The target was a DUF4286 family protein from an unclassified Dysgonomonas.

Target sequence: MFIYNTTFHIDDDILDDGLVFLKKVYIPQALVSGELYEARLSFIHHQHEESGSSFSLQFRTQSVEDLNNWAQTDGFILQQKMVELFGNKMTGFNTLLEEIDFYK

Starting nanobody (VHH), numbered sequentially along the chain: QVQLVESGGGLVQAGGSLRLSCAASGFTVSSKIMYWYRQAPGKEREWVAAISKDDSGTEYADSVKGRFTISRDNAKNTVYLQMNSLKPEDTAVYYCYVFVDDDYWGQGTQVTVSA

This is the structural model for those sequences.
């Protein structure tokens, strides 16, 4: 089981617009192919004063192959849309996680 | 107080064109990203186009890119969707959308493209 995490940083002046883009455009379109599923959007609470806000967007994926296919197609397109609408005021950092164990 | 009213829908043959309008009140269209969505019968509502605050940034769903153009007239507080080279699969109710303090949707305008 893999989790594809992107940490988004969104500048204050476009915060609402960036979140709307994630909820209404990015996530619905990212899920279309089925290569990514079970989206989870979380606010990242920071411990220090800083400008902007950070969010974690996580998807599950079954394999690195599925993630790579998505990244080269839907992922590339979604990145281009984000840059066109927000420029450098919204940026992302990607991390691939592999779930080792789940404890209840 | 926030209202969005779509107009300009209708019946058109494939290959034809329509221009949709979204008249806004209760906020200034130049202050927000404005969106067009559509919903075909029995399908989920899907994003079509977006325009940034400064008009220099526009984006489109892949299915309409190159055929549809989103624009705005700040003096009239109105957003447009120019739809060219229409296809039967473009048949849907088209909605204008904005987030101000909450989600706001217009009532929708029907576009029907006959083969």
């Amino acid at each position: 089981m893999f989790i594809y995490n992107t940490t988004f940083h969104i500048d204050d002046d476009i915060l609402d617009d960036g979140l709307v883009f994630l909820k209404k455009v990015y996530i619905p379109q990212a899920l279309v192919s089925g290569e990514l599923y079970e989206a989870r959007l979380s606010f990242i609470h920071h411990q220090h004063e800083e400008s902007g806000s950070s969010f974690s967007l996580q998807f599950r994926t079954q394999s690195v192959e599925d993630l790579n296919n998505w990244a080269q197609t839907d992922g590339f397109i979604l990145q281009q849309k984000m840059v066109e609408l927000f420029g450098n005021k919204m940026t992302g950092f990607n991390t691939l996680l592999e779930e080792i164990d789940f404890y209840k | 107080q926030v209202q969005l009213v779509e107009s300009g829908g209708g019946l058109v043959q494939a290959g034809g064109s329509l221009r949709l309008s979204c008249a806004a009140s209760g906020f200034t269209v130049s202050s927000k990203i404005m969106y067009w969505y559509r919903q075909a019968p029995g399908k989920e509502r899907e994003w079509v186009a977006a325009i940034s605050k400064d008009d220099s940034g526009t984006e489109y769903a892949d299915s309409v890119k190159g055929r549809f153009t989103i624009s705005r007239d700040n003096a009239k507080n109105t957003v447009y969707l120019q739809m060219n080279s229409l296809k039967p699969e473009d048949t849907a109710v088209y909605y204008c959308y904005v987030f101000v303090d909450d989600d706001y949707w217009g009532q929708g305008t029907q576009v029907t493209v006959s083969a």

All structures and binding changes described here were computed, not measured, and reflect how a structure prediction rated each variant's interface.

The first variant of the nanobody, S52Q/G57R/F99W, weakened the modelled interaction. These substitutions enlarged side chains in CDR2 and CDR3, but neither the variant nor the starting design could be placed reliably on the target, so no contact explained the drop. The starting design remained the template.

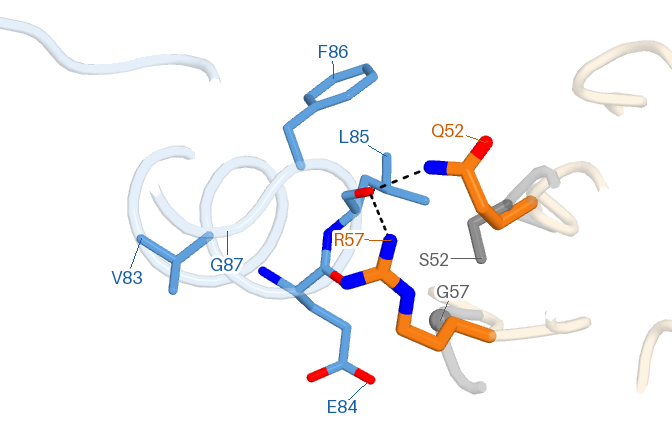
Binder G57R and S52Q near target E84, L85 and F86, with old side chains gray, new ones orange and target residues blue. The close-ups each come from a single predicted structure, whose polar contacts are dashed; a bond that most other predictions lack is treated as absent in the text.

S52L, tried alone, also gave a weaker modelled interaction. Replacing the small polar serine in CDR2 with a hydrophobic leucine left the binding mode unresolved, and the substitution was dropped.

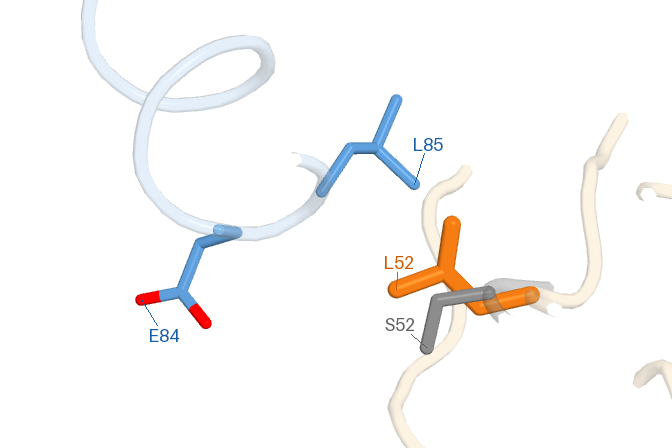
Binder S52L with target E84 and L85.

With K53L/S56R/Y97H, the modelled interaction again fell below the template's. The variant moved a positive charge along CDR2 and put a smaller ring in CDR3. Its position on the target was still too uncertain for contacts to be read.

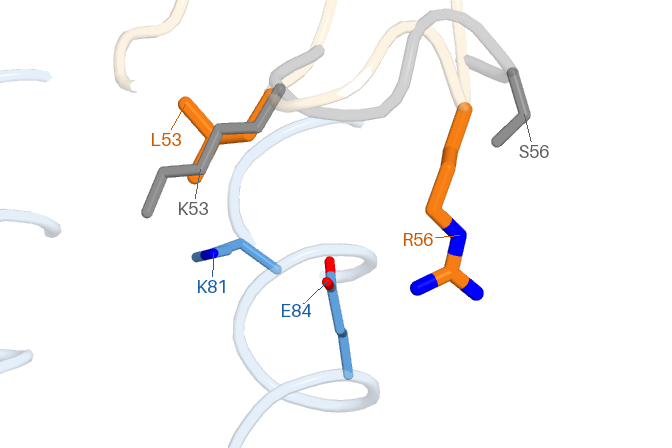
Binder K53L and S56R near target K81 and E84, with the old binder laid onto the new pose.

F99D made the modelled interaction weaker. It exchanged an aromatic ring in CDR3 for a short acid, and with no dependable complex before or after, the cause stayed unknown. The template was unchanged.

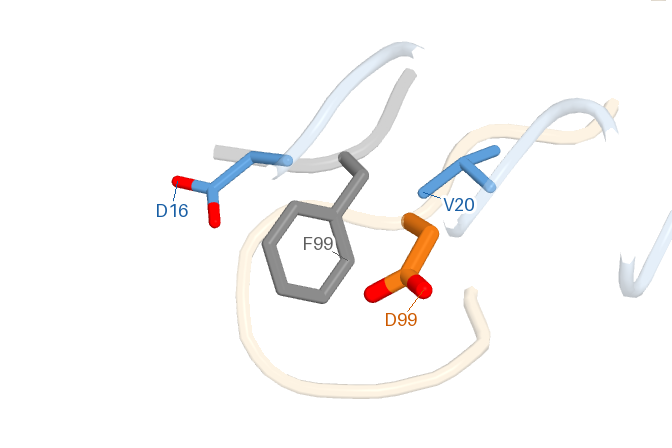
Binder F99D with target D16 and V20.

I33M/S52F/G57K strengthened the modelled interaction greatly, and a well-defined complex appeared. In the binder's CDR1, M33 lay against target D17, L85 and F86. In CDR2, F52 met target I14, D17 and F86, while K57 only grazed target E84 and L85. The flexible methionine and the aromatic ring plausibly suited this partly hydrophobic surface, although the gain could not be assigned to any one substitution. This variant became the template.

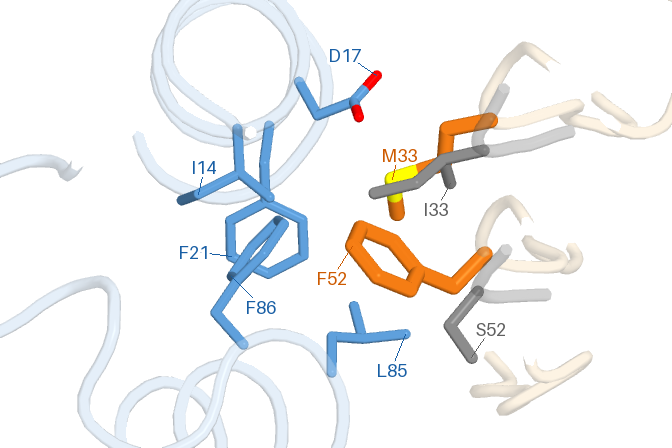
Binder I33M and S52F among target I14, D17, F21, L85 and F86.

Adding A50L made the modelled interaction stronger still. The alanine in CDR2 had made no consistent contact, whereas leucine reached target F21 and L85, probably filling a hydrophobic gap between them. Binder K57 also gained a hydrogen bond to the backbone of target E84, while binder M33 lost touch with target L85 and binder E59 with target E84. A50L was carried forward.

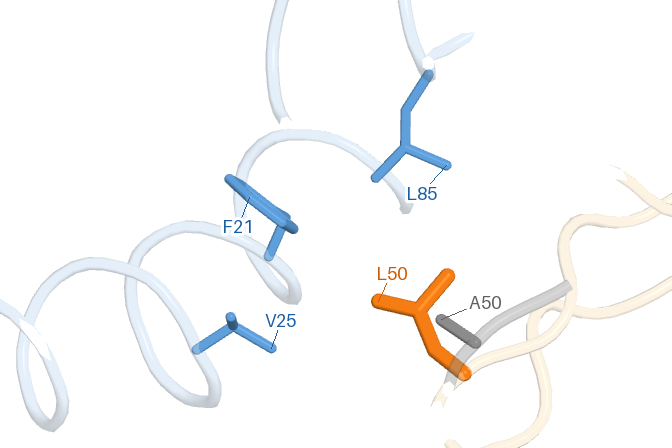
Binder A50L beside target F21, V25 and L85.

L50F/K53D/K57I left the modelled interaction much weaker, with no reliable placement of the binder. In the template, binder L50 had rested on target F21 and L85. Binder K53 had formed a salt bridge with target D17 and a hydrogen bond to the backbone of target D13, and binder K57 had bonded to the backbone of target E84. An aspartate would be expected to repel that acidic patch, and an isoleucine side chain cannot donate a hydrogen bond, so any of the substitutions could have contributed. None was kept.

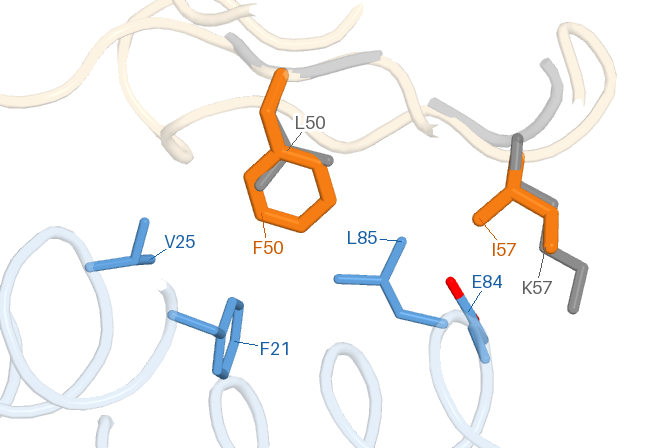
Binder L50F and K57I near target F21, V25, E84 and L85, with the variant laid onto the earlier design's pose.

The modelled interaction grew stronger with F52T/F99Y. Binder F52 had covered target D17 and F86, but the smaller threonine merely brushed target L85. At binder position 99, phenylalanine had touched target D16 and V20, and tyrosine retained only V20. These sparser contacts did not explain the gain, though they showed that a ring at position 52 was dispensable here. Both substitutions entered the template.

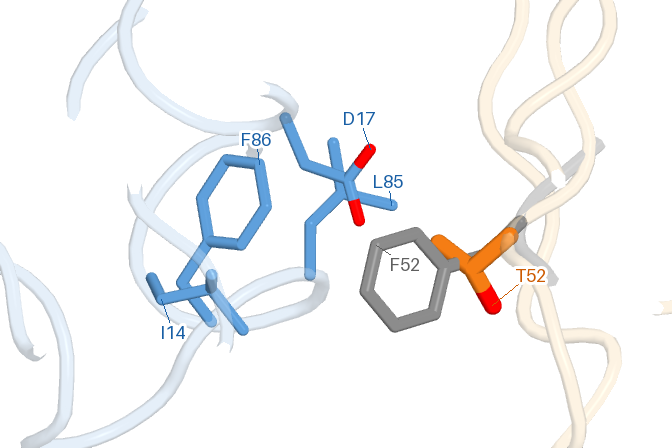
Binder F52T with target I14, D17, L85 and F86.

L50F by itself sharply weakened the modelled interaction. The binder's leucine had fitted against target F21 and L85, and with phenylalanine the complex was no longer well defined. Since leucine had earlier improved on alanine, the site seemed to have room for a medium aliphatic side chain but not for a rigid ring. The template kept L50.

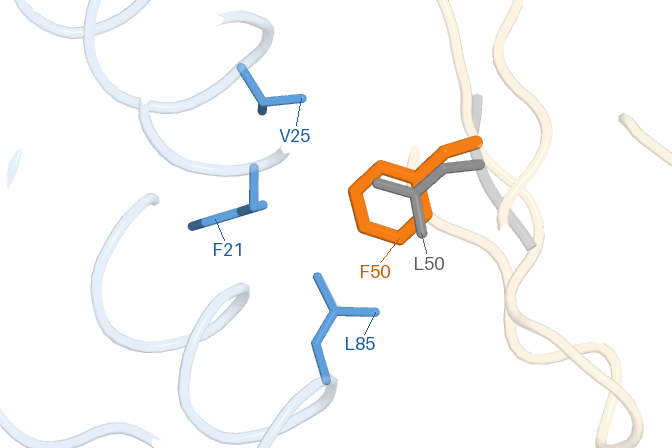
Binder L50F beside target F21, V25 and L85.

For D54Y/K57R/Y99D, the result was a weaker modelled interaction. Binder position 54 made no lasting contact as either residue. Binder K57 had by now simply leaned on target L85, and arginine instead hydrogen-bonded to the backbone of target E84 and L85. Binder D99 still touched target V20, but an acid is a poorer partner for valine than a ring, which may have offset the new bonds. Binder Y97 also lost target V20, and binder M33 traded target F86 for F21. The variant was set aside.

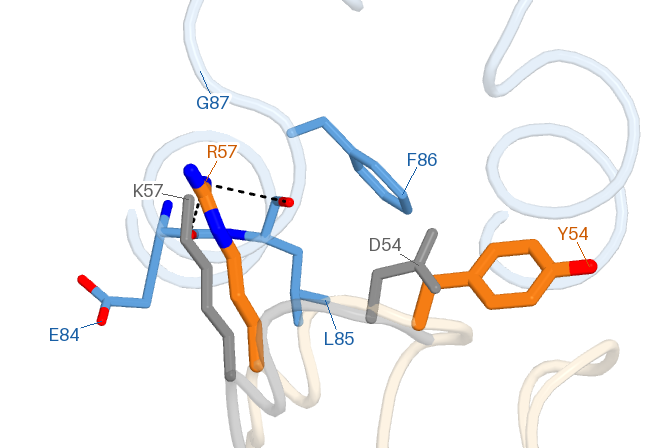
Binder K57R and D54Y with target E84, L85, F86 and G87.

M33L/L50A/K57G produced a far weaker modelled interaction and an uncertain binding mode. The substitutions altered the binder's contacts with target D17 and F86 at position 33, F21 and L85 at position 50, and L85 at position 57. Alanine at 50 had supported a defined complex before, so the collapse probably involved more than that reversal. The template stood.

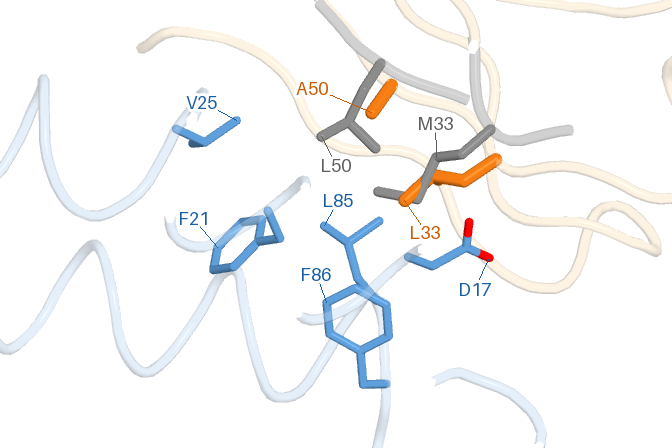
Binder M33L and L50A among target D17, F21, V25, L85 and F86.

On its own, D54Y weakened the modelled interaction. Neither aspartate nor tyrosine at this CDR2 position engaged the target consistently, but binder K57 lost its contact with target L85. Any effect was therefore probably indirect, perhaps through the shape of the loop. The substitution was not adopted.

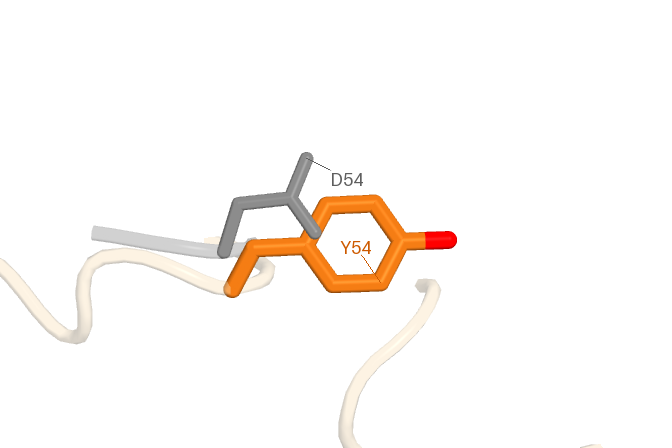
Binder D54Y, with no target residue close enough to be drawn.

Y35L/K53Q left the modelled interaction essentially unchanged. In the binder's CDR1, Y35 had spanned target V20 and V25, while leucine reached only V20. Binder M33 gained contact with target V20 as binder Y97 lost it. Binder Q53 gave up the lysine's salt bridge with target D17, but lay against that residue and bonded to it through its own backbone. Gains and losses may have balanced, and the template was retained.

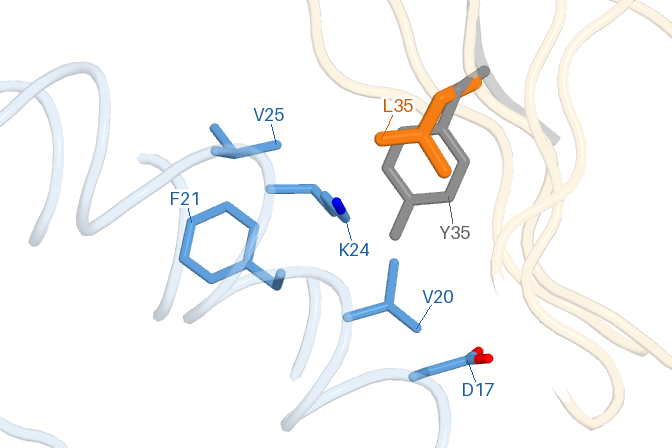
Binder Y35L with target D17, V20, F21, K24 and V25.

Under L50Y/E59R/D103W, the modelled interaction became much weaker and the binder lost its defined position. Tyrosine put a ring against target F21 and L85, where phenylalanine had already been unfavorable. The other substitutions removed the salt bridges from binder E59 to target K81 and from binder D103, in CDR3, to target K24. Binder R59 might have relieved repulsion from target E84, but no benefit showed in this combination, which was discarded.

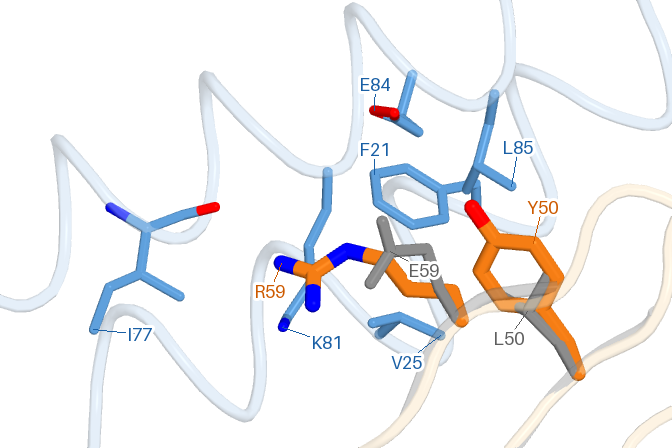
Binder E59R and L50Y near target F21, V25, K81, E84 and L85, with the variant laid onto the earlier design's pose.

Y35L/D54Y/K57R yielded a stronger modelled interaction. Binder L35 again touched target V20 without reaching V25, and binder Y54 made no stable contact. Binder R57 kept the lysine's contact with target L85 and added a hydrogen bond to the backbone of target E84. Binder M33 gained target V20 and bonded through its backbone to target D17, while binder Y97 lost target V20. Binder K53 gave up its salt bridge with target D17 and bonded to the backbone of target D13.

Each of these substitutions had appeared in a variant that brought no gain, so their value seemed to depend on context. Perhaps the smaller L35 let neighbouring M33 settle closer while R57 secured CDR2. Together they became the new template.

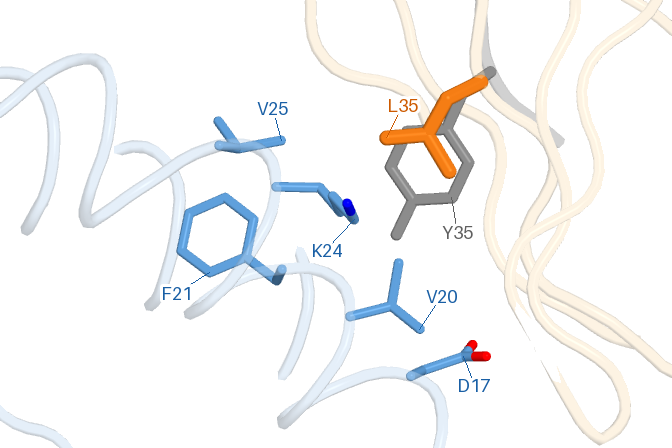
Binder Y35L among target D17, V20, F21, K24 and V25.

L35Y/T52I weakened the modelled interaction markedly. The restored binder Y35 regained target V25, and binder position 52 moved from target L85 to F86 as isoleucine. Binder R57 gained a bond to the backbone of target L85, and binder K53 switched its salt bridge from target D16 to D17. However, binder M33 lost both target V20 and its backbone bond to target D17. The larger side chains may have unseated the methionine, though their effects were not separated. The template kept L35 and T52.

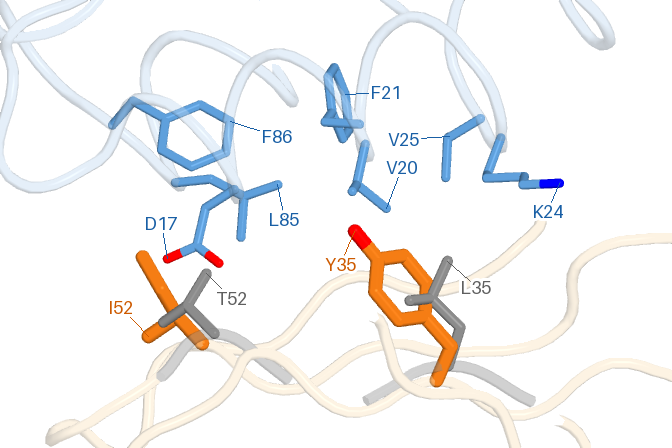
Binder L35Y and T52I with target D17, V20, V25, L85 and F86.

A large loss in the modelled interaction followed R57K/E59R/Y97A. Binder K57 still touched target L85 but lacked the arginine's bond to the backbone of target E84. Binder R59 took up that bond and formed a salt bridge with target E84, at the cost of the glutamate's pairing with target K81. In CDR3, binder A97 no longer reached target K24 as tyrosine had.

Binder T52 gained target D17, and binder Y54 gained target D13 and I14. Meanwhile binder M33 lost target F86 and its backbone bond to target D17, and binder K53 lost its bond to target D13. The binder appeared to have shifted into a less favorable arrangement despite the new contacts, and the variant was dropped.

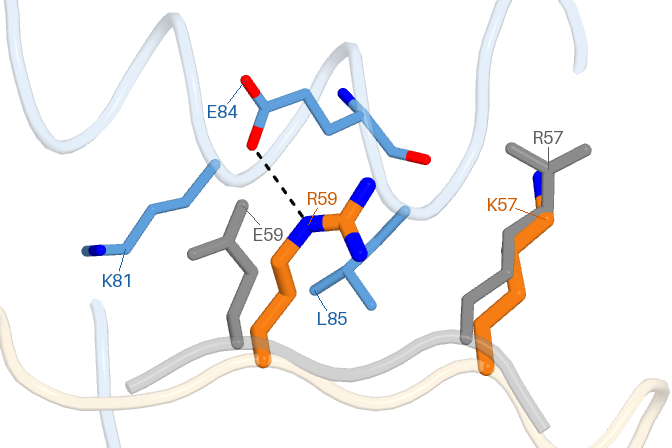
Binder E59R and R57K with target K81, E84 and L85.

R57Y/T58S/D103K made the modelled interaction far weaker, leaving no trustworthy complex. Binder R57 had bonded to the backbone of target E84 and rested on target L85, which binder T58 had only skimmed. Binder D103 had paired with target K24, so lysine there would be expected to turn attraction into repulsion. That reversal and the loss of the arginine were both plausible causes, and the template was kept.

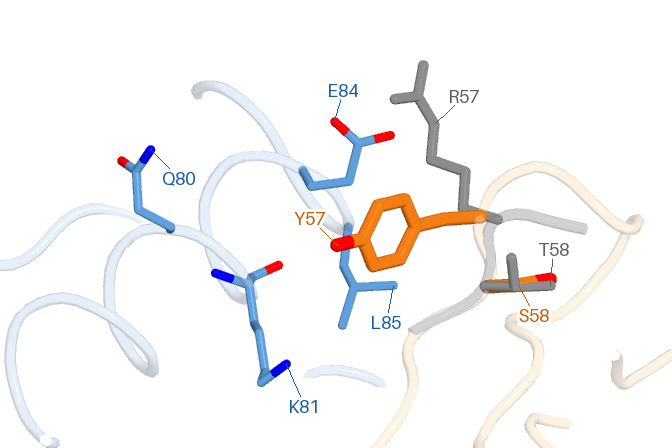
Binder R57Y and T58S near target Q80, K81, E84 and L85, with the variant laid onto the earlier design's pose.

The best design overall carried I33M/Y35L/A50L/S52T/D54Y/G57R/F99Y relative to the start. Its modelled interaction was far stronger, and its interface was predicted with confidence.

Final sequence: QVQLVESGGGLVQAGGSLRLSCAASGFTVSSKMMLWYRQAPGKEREWVALITKYDSRTEYADSVKGRFTISRDNAKNTVYLQMNSLKPEDTAVYYCYVYVDDDYWGQGTQVTVSA

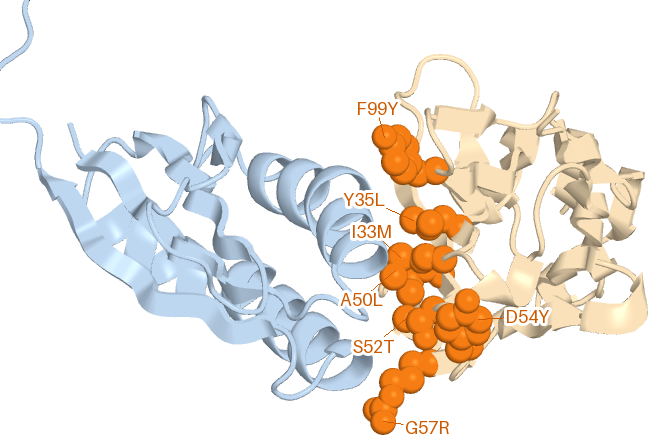
The whole final complex, with the target pale blue, the binder pale orange and side chains that differ from the start as orange spheres.

The predictions favored a binder that covered the target's helical hydrophobic patch of V20, F21, V25, L85 and F86 with well-fitted side chains. The clearest preference was for leucine at binder position 50, against target F21 and L85. The best design also used a flexible methionine at 33 against target D17, V20 and F86, leucine at 35 and tyrosine at 99 against target V20, and a small threonine at 52 against target L85. These choices were favored only as parts of combinations.

Around that patch, the predictions favored complementary charges and backbone hydrogen bonds. Binder K53 faced the target's acidic D13, D16 and D17, although glutamine was tolerated in one pairing, and a long basic residue at binder 57 reached the backbone of target E84. Binder E59 and D62 paired with target K81, while binder D103 and Y97 met target K24. The binder's framework contributed too, with Y37 bonding to the backbone of target K24 and W47 lying against target V25 and K81.

The predictions most clearly disfavored an aromatic ring at binder position 50. Acids at 53 or 99, basic residues at 59 or 103, and loss of the positive charge at 57 also accompanied weaker modelled interactions, though mostly alongside other substitutions. Tyrosine at 54 was unfavorable alone despite its place in the best design, and added bulk or new contacts did not reliably strengthen predicted binding.